The target was a DUF1993 domain-containing protein from Pleosporales, possibly a single domain of it, with the sequence: MSDPMTYSFYGTTIPALKKVTQSAISILTSAKTELSTAANGTLPTELEVLDSHFGTMLPFRMQPIFMAKFASLALDDTKLTGSVAFPPMIPSFTSFDEVIDFCKKVGAALDAIDEKAFNASAEKSCSIFLDGPNKTLNLTGLADYFHSFVMPNSYFHVSAMYMLLRSKGFSLGKTVYIGSWMSPQLVQDFAPLRG

The starting binder was a nanobody (VHH) of 123 residues: EVQLVESGGGVVQPGGSLRLSCAASGFTDSDYIMYWYRQAAGIERELIAAIASTGNTGYVDSVKGRFTISRDNSENTMYLQMNSLRAEDTGLYYCARGVYYEDGLQFRYKTIWGQGTLVTVSS

Computed backbone of the complex, before any changes:
Amino acid sequence: MSDPMTYSFYGTTIPALKKVTQSAISILTSAKTELSTAANGTLPTELEVLDSHFGTMLPFRMQPIFMAKFASLALDDTKLTGSVAFPPMIPSFTSFDEVIDFCKKVGAALDAIDEKAFNASAEKSCSIFLDGPNKTLNLTGLADYFHSFVMPNSYFHVSAMYMLLRSKGFSLGKTVYIGSWMSPQLVQDFAPLRG
Amino acid sequence: EVQLVESGGGVVQPGGSLRLSCAASGFTDSDYIMYWYRQAAGIERELIAAIASTGNTGYVDSVKGRFTISRDNSENTMYLQMNSLRAEDTGLYYCARGVYYEDGLQFRYKTIWGQGTLVTVSS
Repeated sequence: MSDPMTYSFYGTTIPALKKVTQSAISILTSAKTELSTAANGTLPTELEVLDSHFGTMLPFRMQPIFMAKFASLALDDTKLTGSVAFPPMIPSFTSFDEVIDFCKKVGAALDAIDEKAFNASAEKSCSIFLDGPNKTLNLTGLADYFHSFVMPNSYFHVSAMYMLLRSKGFSLGKTVYIGSWMSPQLVQDFAPLRG
Repeated sequence: EVQLVESGGGVVQPGGSLRLSCAASGFTDSDYIMYWYRQAAGIERELIAAIASTGNTGYVDSVKGRFTISRDNSENTMYLQMNSLRAEDTGLYYCARGVYYEDGLQFRYKTIWGQGTLVTVSS
């Protein structure tokens, strides 16, 4: 029995959201390494990356905020946030290290969530307030909200970070994105591709 | 009504110094990042510096070591101290602030710009 995934509300939700934060950290750590070895002027500065965006999409500095915000709102409303608070959802980042620190704090808050309490809450309703539109959403089902919005939305925002960096000339490599997601067992199962 | 108003531009000799100011009004929150951009004739605006409400700063390479961004949160004012000015620093200097908003499930970003203040570096 080597399957590391627990088939429960917690097991299909919280570990995946933690892996989103780990992927974001890995992406930014790799980008920092590329910047430290690049000839001057061949890659944009961290500040320039943080201000970059595709068309009317949110700039890079906003991506980690919206990656984490909607989980934190629901967890706080349902009293599922544990002993570790989520960091402030304020996009005042001026360096990659500040984003990495934010992502580490989000991961720590997710790690502190009690599995039994979270599983018991799957069918609860919750309310979240959205500052932008100044509206309250009354969500009928917590599990539906997480699986139909929070998780796809978090994947969207971490992918936007990856793609923005690629569009600016960073190499990264898809392994930098996906590596933190893959369990040790899944890495082993992929052994035939190693050759 | 949100507004950003730059001041302090002028004519200065190479090697000289100038201090720009950006007064913000109509904003209800001081937790956002403020920016300085510049635009030389015929060129797109370029980002040069940013400062967060925490005091953290960022610069592009062309101004690092010569320019210093600062802010006075109690006055809602941002500053750019420009030292060791060069001819290539000539241009229109804008302060800016990004504003995000949620429109249903759509998340959009826009930049609020000041009108600009002209800096001319010439002998």

The site on the target combined helical residues, including Leu47, Asp51, Arg61, Phe66 and Glu98, with loops around Leu58, Ser92 and Pro133. The starting nanobody placed CDR1 and CDR2 near target Arg61 and Ser92, its framework against target Leu47, Glu48 and Asp51, and CDR3 over the largely nonpolar surface around target Leu58. Residues are numbered sequentially along each chain, not by an antibody scheme. All structures and effects on binding described here came from computational prediction, not from experiment.

The first variant, R108Y, scored level with the starting design, which remained the current lead. Arg108 in CDR3 had only grazed target Thr56 and Leu58, and the tyrosine merely brushed Thr56. So peripheral a position probably had little to gain from exchanging a charge for a ring.

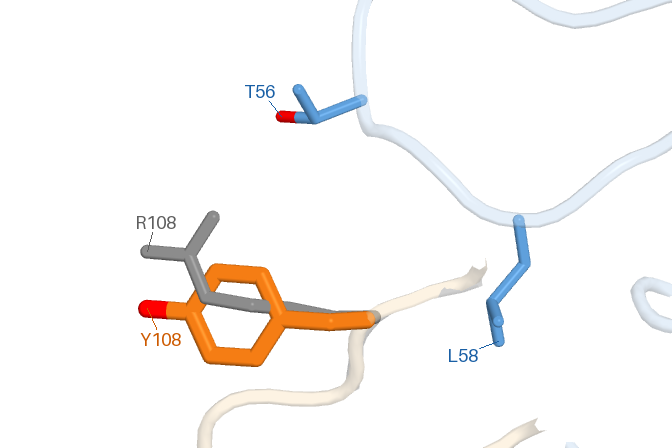
R108Y beside target Thr56 and Leu58, with the old side chain in gray, the new one in orange and target residues in blue. Here and below, any dashes link polar atoms that lie close in one sampled model; only those that persist from model to model count as bonds in the text.

I33T underperformed the current lead in silico and was dropped. Ile33 in CDR1 had rested against target Arg61 and Ser92, whereas the threonine variant could not be placed reliably on the target. A hydroxyl may have been unwelcome here, but there were no dependable new contacts to show why.

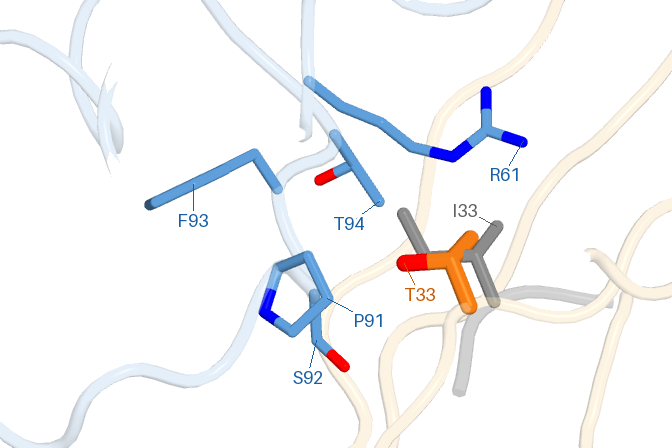
I33T with target Arg61 and Pro91 to Thr94.

At the same position, I33A scored on a par with the current lead and was not kept. Alanine lost the contact with target Arg61 but still met Ser92, to which its backbone now formed a hydrogen bond. Binder Tyr32 also reached target Pro91, and binder Tyr109 reached target Met62. These gains may have offset the smaller side chain.

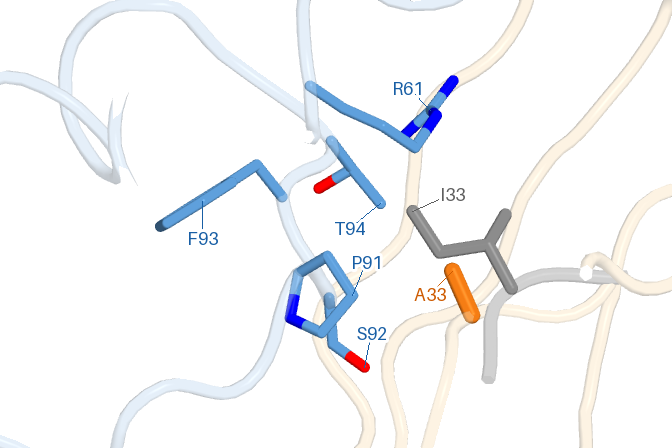
I33A with target Arg61 and Pro91 to Thr94.

The CDR3 mutation F107R scored above the starting design and became the current lead. Phe107 had lain against target Leu58, Phe66 and Phe70. Arginine kept the first two contacts, presumably through its aliphatic stem, but brought its positive charge close to target Lys69. These local changes did not explain the improvement. It may have arisen elsewhere, since binder Tyr32 gained a backbone hydrogen bond to target Ser92 and binder Arg108 settled against target Thr56, although binder Ile33 lost its contact with that serine.

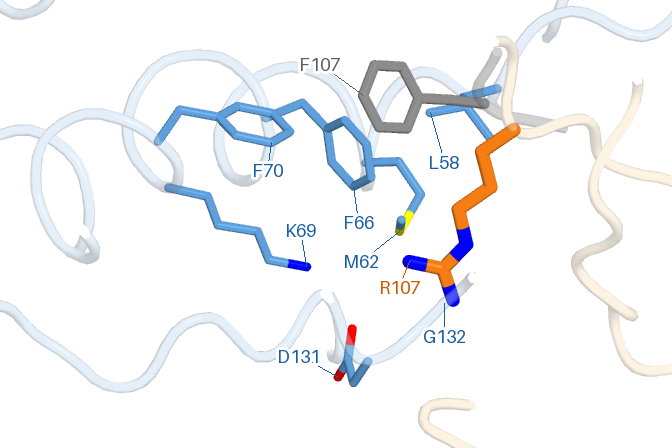
F107R among target residues including Leu58, Phe66, Lys69 and Phe70.

On this background, I33F outperformed the current lead in silico and was carried forward. Ile33 by now contacted only target Arg61, while phenylalanine spanned Arg61, Ser92 and Thr94. CDR2 also engaged the same loop: binder Asn56 hydrogen-bonded to the backbone of target Ser92, and the backbone of binder Thr57 to target Thr94. Although the hydrogen bond from binder Tyr32 was lost, the broad ring appeared to seat CDR1 and CDR2 more fully against this surface.

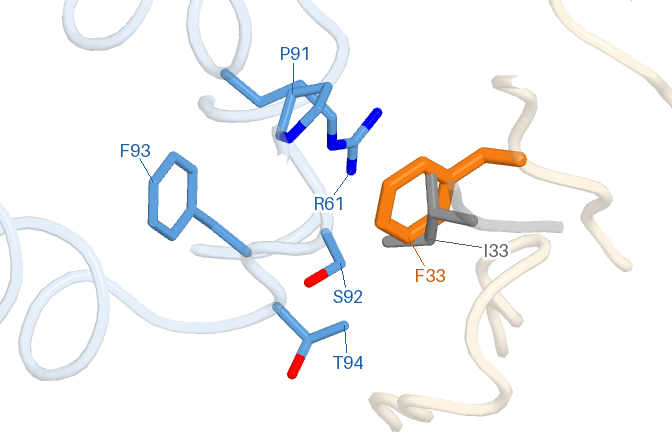
I33F with target Arg61 and Pro91 to Thr94.

R107Q scored far above the current lead and replaced it. In the Phe33 background, Arg107 had only skimmed target Thr56, Leu58 and Phe66. Glutamine fitted against target Met57 and Leu58 and hydrogen-bonded to the Leu58 backbone. A neutral amide can satisfy an exposed peptide group without bringing a charge into nonpolar surroundings, which plausibly accounted for the gain. Binder Tyr32 also picked up target Ile90 and Pro91, and binder Tyr101 met target Pro133, while binder Arg108 lost its hold on target Thr56.

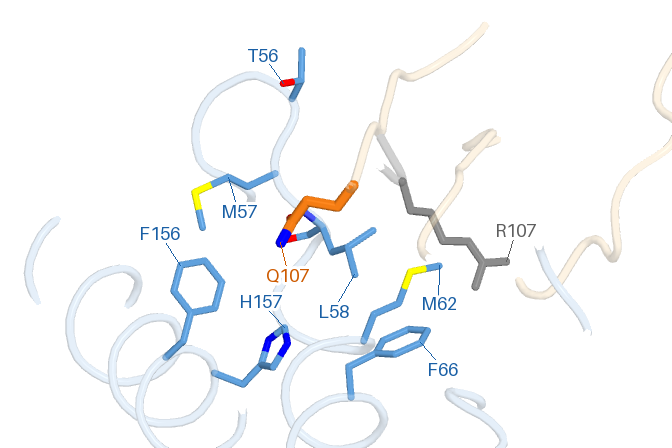
R107Q among target residues including Thr56, Met57, Leu58 and Phe66.

With Phe33 and Gln107 in place, E102L scored below the current lead and was discarded. Glu102 in CDR3 had lain along target Leu58 and Phe66, but leucine contacted target Pro133 instead. Distant contacts shifted too, with binder Tyr32 leaving target Ile90 and Pro91. The more hydrophobic residue thus did not take over the nonpolar patch, and seemed to alter how the whole nanobody sat.

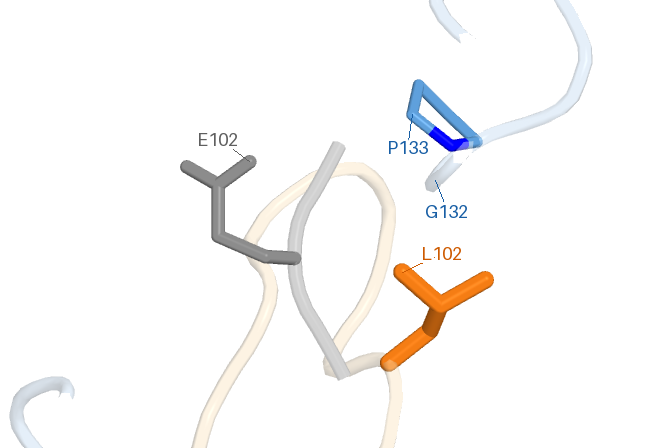
E102L near target Gly132 and Pro133, with the old binder laid onto the new pose.

The neighbouring mutation Y101T underperformed the current lead in silico by a wide margin and was not retained. Tyr101 had leaned on target Pro133, whereas threonine found no stable partner. Binder Glu102 moved to that proline and gave up target Leu58 and Phe66. Aromatic rings pair well with the ring of proline, and this pairing may have held the adjoining part of CDR3 in register.

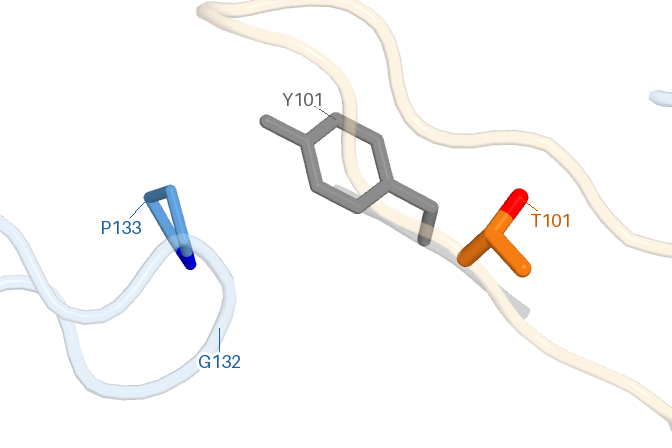
Y101T near target Gly132 and Pro133.

Q107L scored below the current lead, so glutamine stayed. Leucine still touched target Leu58 but lost Met57, and its side chain could not form the hydrogen bond to the Leu58 backbone. The contacts of binder Tyr32 and Tyr101 that had arrived with glutamine also disappeared. Together with the phenylalanine and arginine results, this suggested that a well-placed neutral polar group mattered more here than hydrophobic bulk.

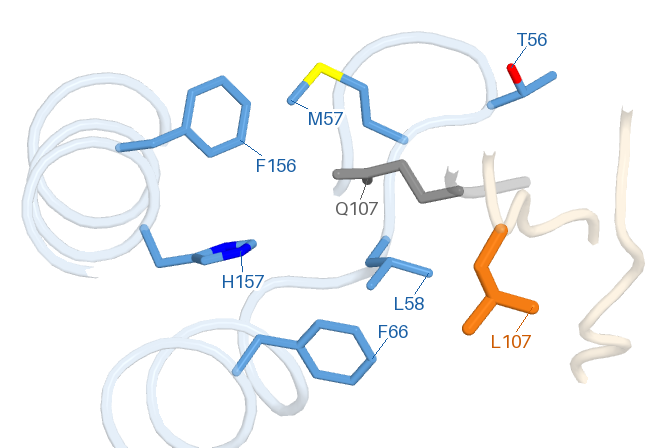
Q107L among target residues including Thr56, Met57, Leu58 and Phe66.

In CDR2, G58V scored far below the current lead and was set aside. Binder Gly58 had made only glancing contact with target Leu47 and Thr94, and with valine the prediction yielded no trustworthy arrangement of the complex. A branched side chain may have crowded the interface or strained a backbone suited to glycine.

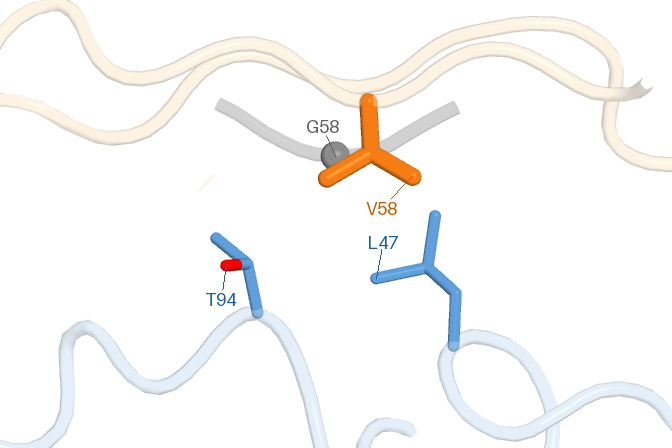
G58V with target Leu47 and Thr94.

G58H likewise underperformed heavily in silico, leaving the current lead unchanged. Histidine made fuller contact than glycine with target Leu47 and Thr94 and hydrogen-bonded to the Thr94 backbone. However, the backbone hydrogen bond from binder Thr57 to target Thr94 was lost, as was the contact between binder Leu47 and target Glu48. Both replacements were consistent with glycine allowing a close approach that a bulkier residue disturbed, even one making contacts of its own.

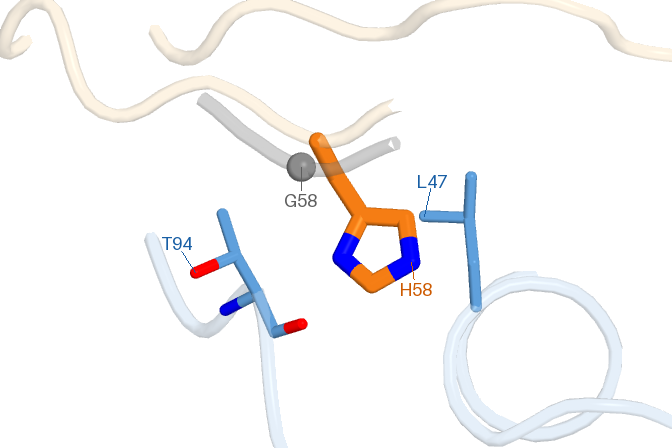
G58H with target Leu47 and Thr94.

The variant A52S roughly matched the current lead and was not adopted. Alanine and serine at this CDR2 position both sat against target Ser92, and binder Asn56 gained some packing with target Thr94. The added hydroxyl formed no hydrogen bond to the target and appeared simply to be tolerated.

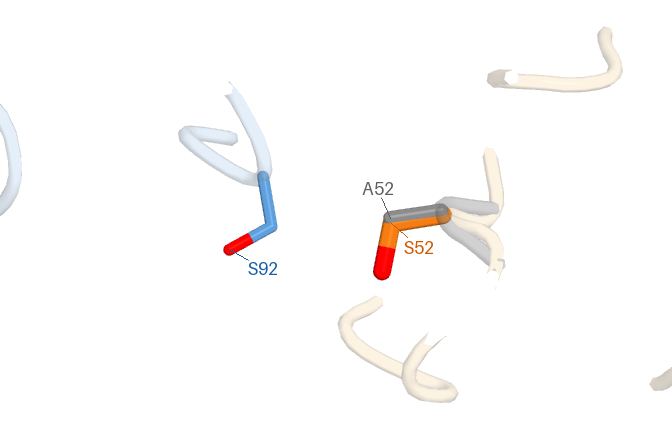
A52S beside target Ser92.

F33S scored far below the current lead, and phenylalanine was retained. Without the ring that had bridged target Arg61, Ser92 and Thr94, the nanobody could not be positioned with any certainty. Serine and threonine had now both fared poorly here, while alanine had matched isoleucine. Although the backgrounds differed, this pointed to a preference for nonpolar character and not merely for size.

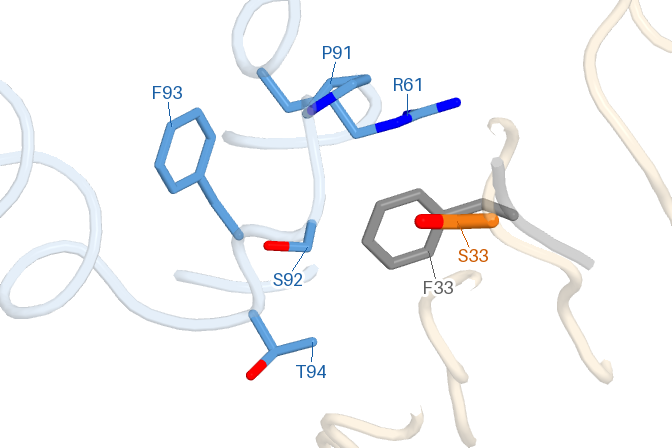
F33S with target Arg61 and Pro91 to Thr94.

R108Q performed much like the current lead in silico and was not carried forward. Glutamine, like arginine, only brushed target Thr56 and Leu58, and no other contacts changed. As with tyrosine earlier, the identity of this side chain seemed to matter little.

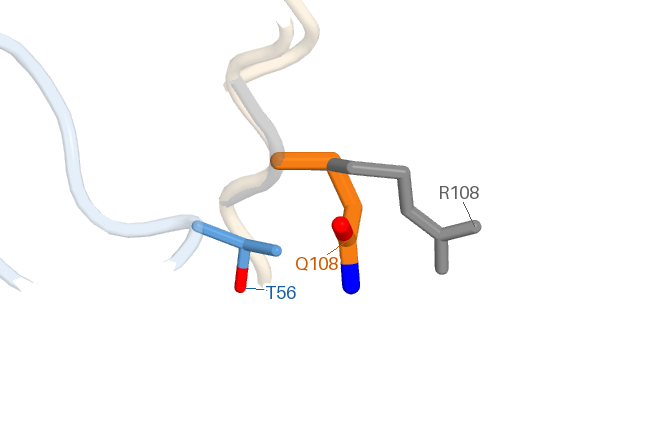
R108Q beside target Thr56.

The charge reversal D103R underperformed the current lead in silico and was dropped. Asp103 in CDR3 had rested on target Pro133, but arginine made no lasting contact with the target. Binder Tyr101 also lost that proline, binder Glu102 lost target Leu58, and binder Gln107 exchanged target Met57 for Phe66. The cost therefore seemed to be spread along CDR3, though the effects of length and charge could not be separated.

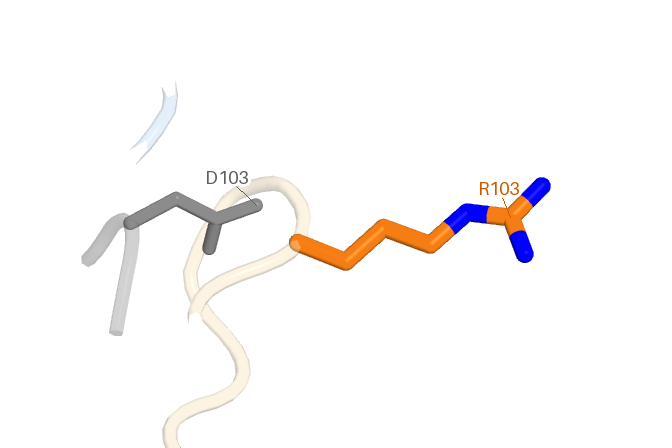
D103R with the old binder laid onto the new pose and no target residue near enough to be drawn.

T54M scored far below the current lead and was rejected. Thr54 in CDR2 had lightly touched target Ile90 and Ser92, whereas methionine held no consistent contact, and the hydrogen bond between binder Asn56 and target Glu98 disappeared. The longer side chain may have unsettled the CDR2 turn, although the contacts only partly explained so large a drop.

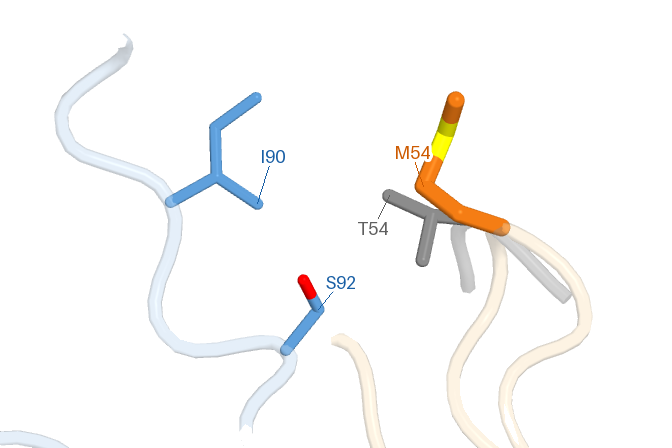
T54M with target Ile90 and Ser92.

The best design overall was the one produced by R107Q, which differed from the start by I33F and F107Q. It scored far above the starting nanobody, and its interface was predicted with confidence. Its sequence was: EVQLVESGGGVVQPGGSLRLSCAASGFTDSDYFMYWYRQAAGIERELIAAIASTGNTGYVDSVKGRFTISRDNSENTMYLQMNSLRAEDTGLYYCARGVYYEDGLQQRYKTIWGQGTLVTVSS

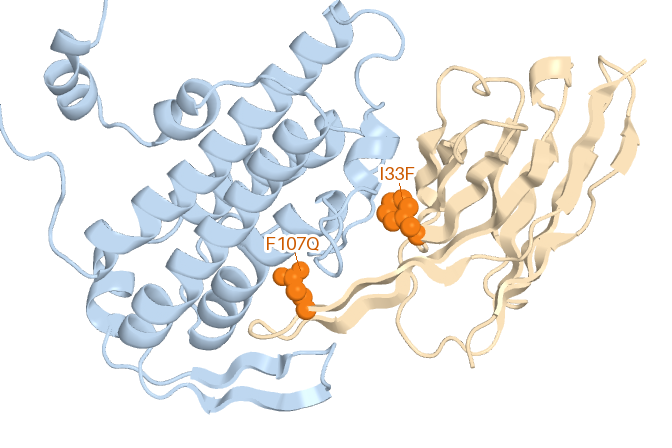
The final complex, with the target in pale blue, the binder in pale orange and the side chains changed by I33F and F107Q as orange spheres.

Taken together, the predictions favored a binder with an aromatic ring at position 33, spanning target Arg61, Ser92 and Thr94, and a neutral amide at position 107, hydrogen-bonded to the backbone of target Leu58. In CDR3 they also favored keeping the ring of Tyr101 and the short Asp103 against target Pro133, with Glu102 along target Leu58 and Phe66. In CDR2 they preferred compact residues, namely glycine at 58 and threonine at 54. Other modelled contacts were never tested by mutation: binder Tyr35 and Tyr37 hydrogen-bonded to target Asp51, binder Asn56 to target Ser92, Thr94 and Glu98, and binder Tyr100 and Tyr109 lay against target Leu58. Binder positions 52 and 108 accepted the substitutions tried, without benefit. For predicted binding, the changes to avoid in the nanobody were small hydroxyl residues at 33, added bulk at 54 or 58, loss of the ring at 101, arginine at 103, and leucine at 102 or 107, however nonpolar the facing surface appeared.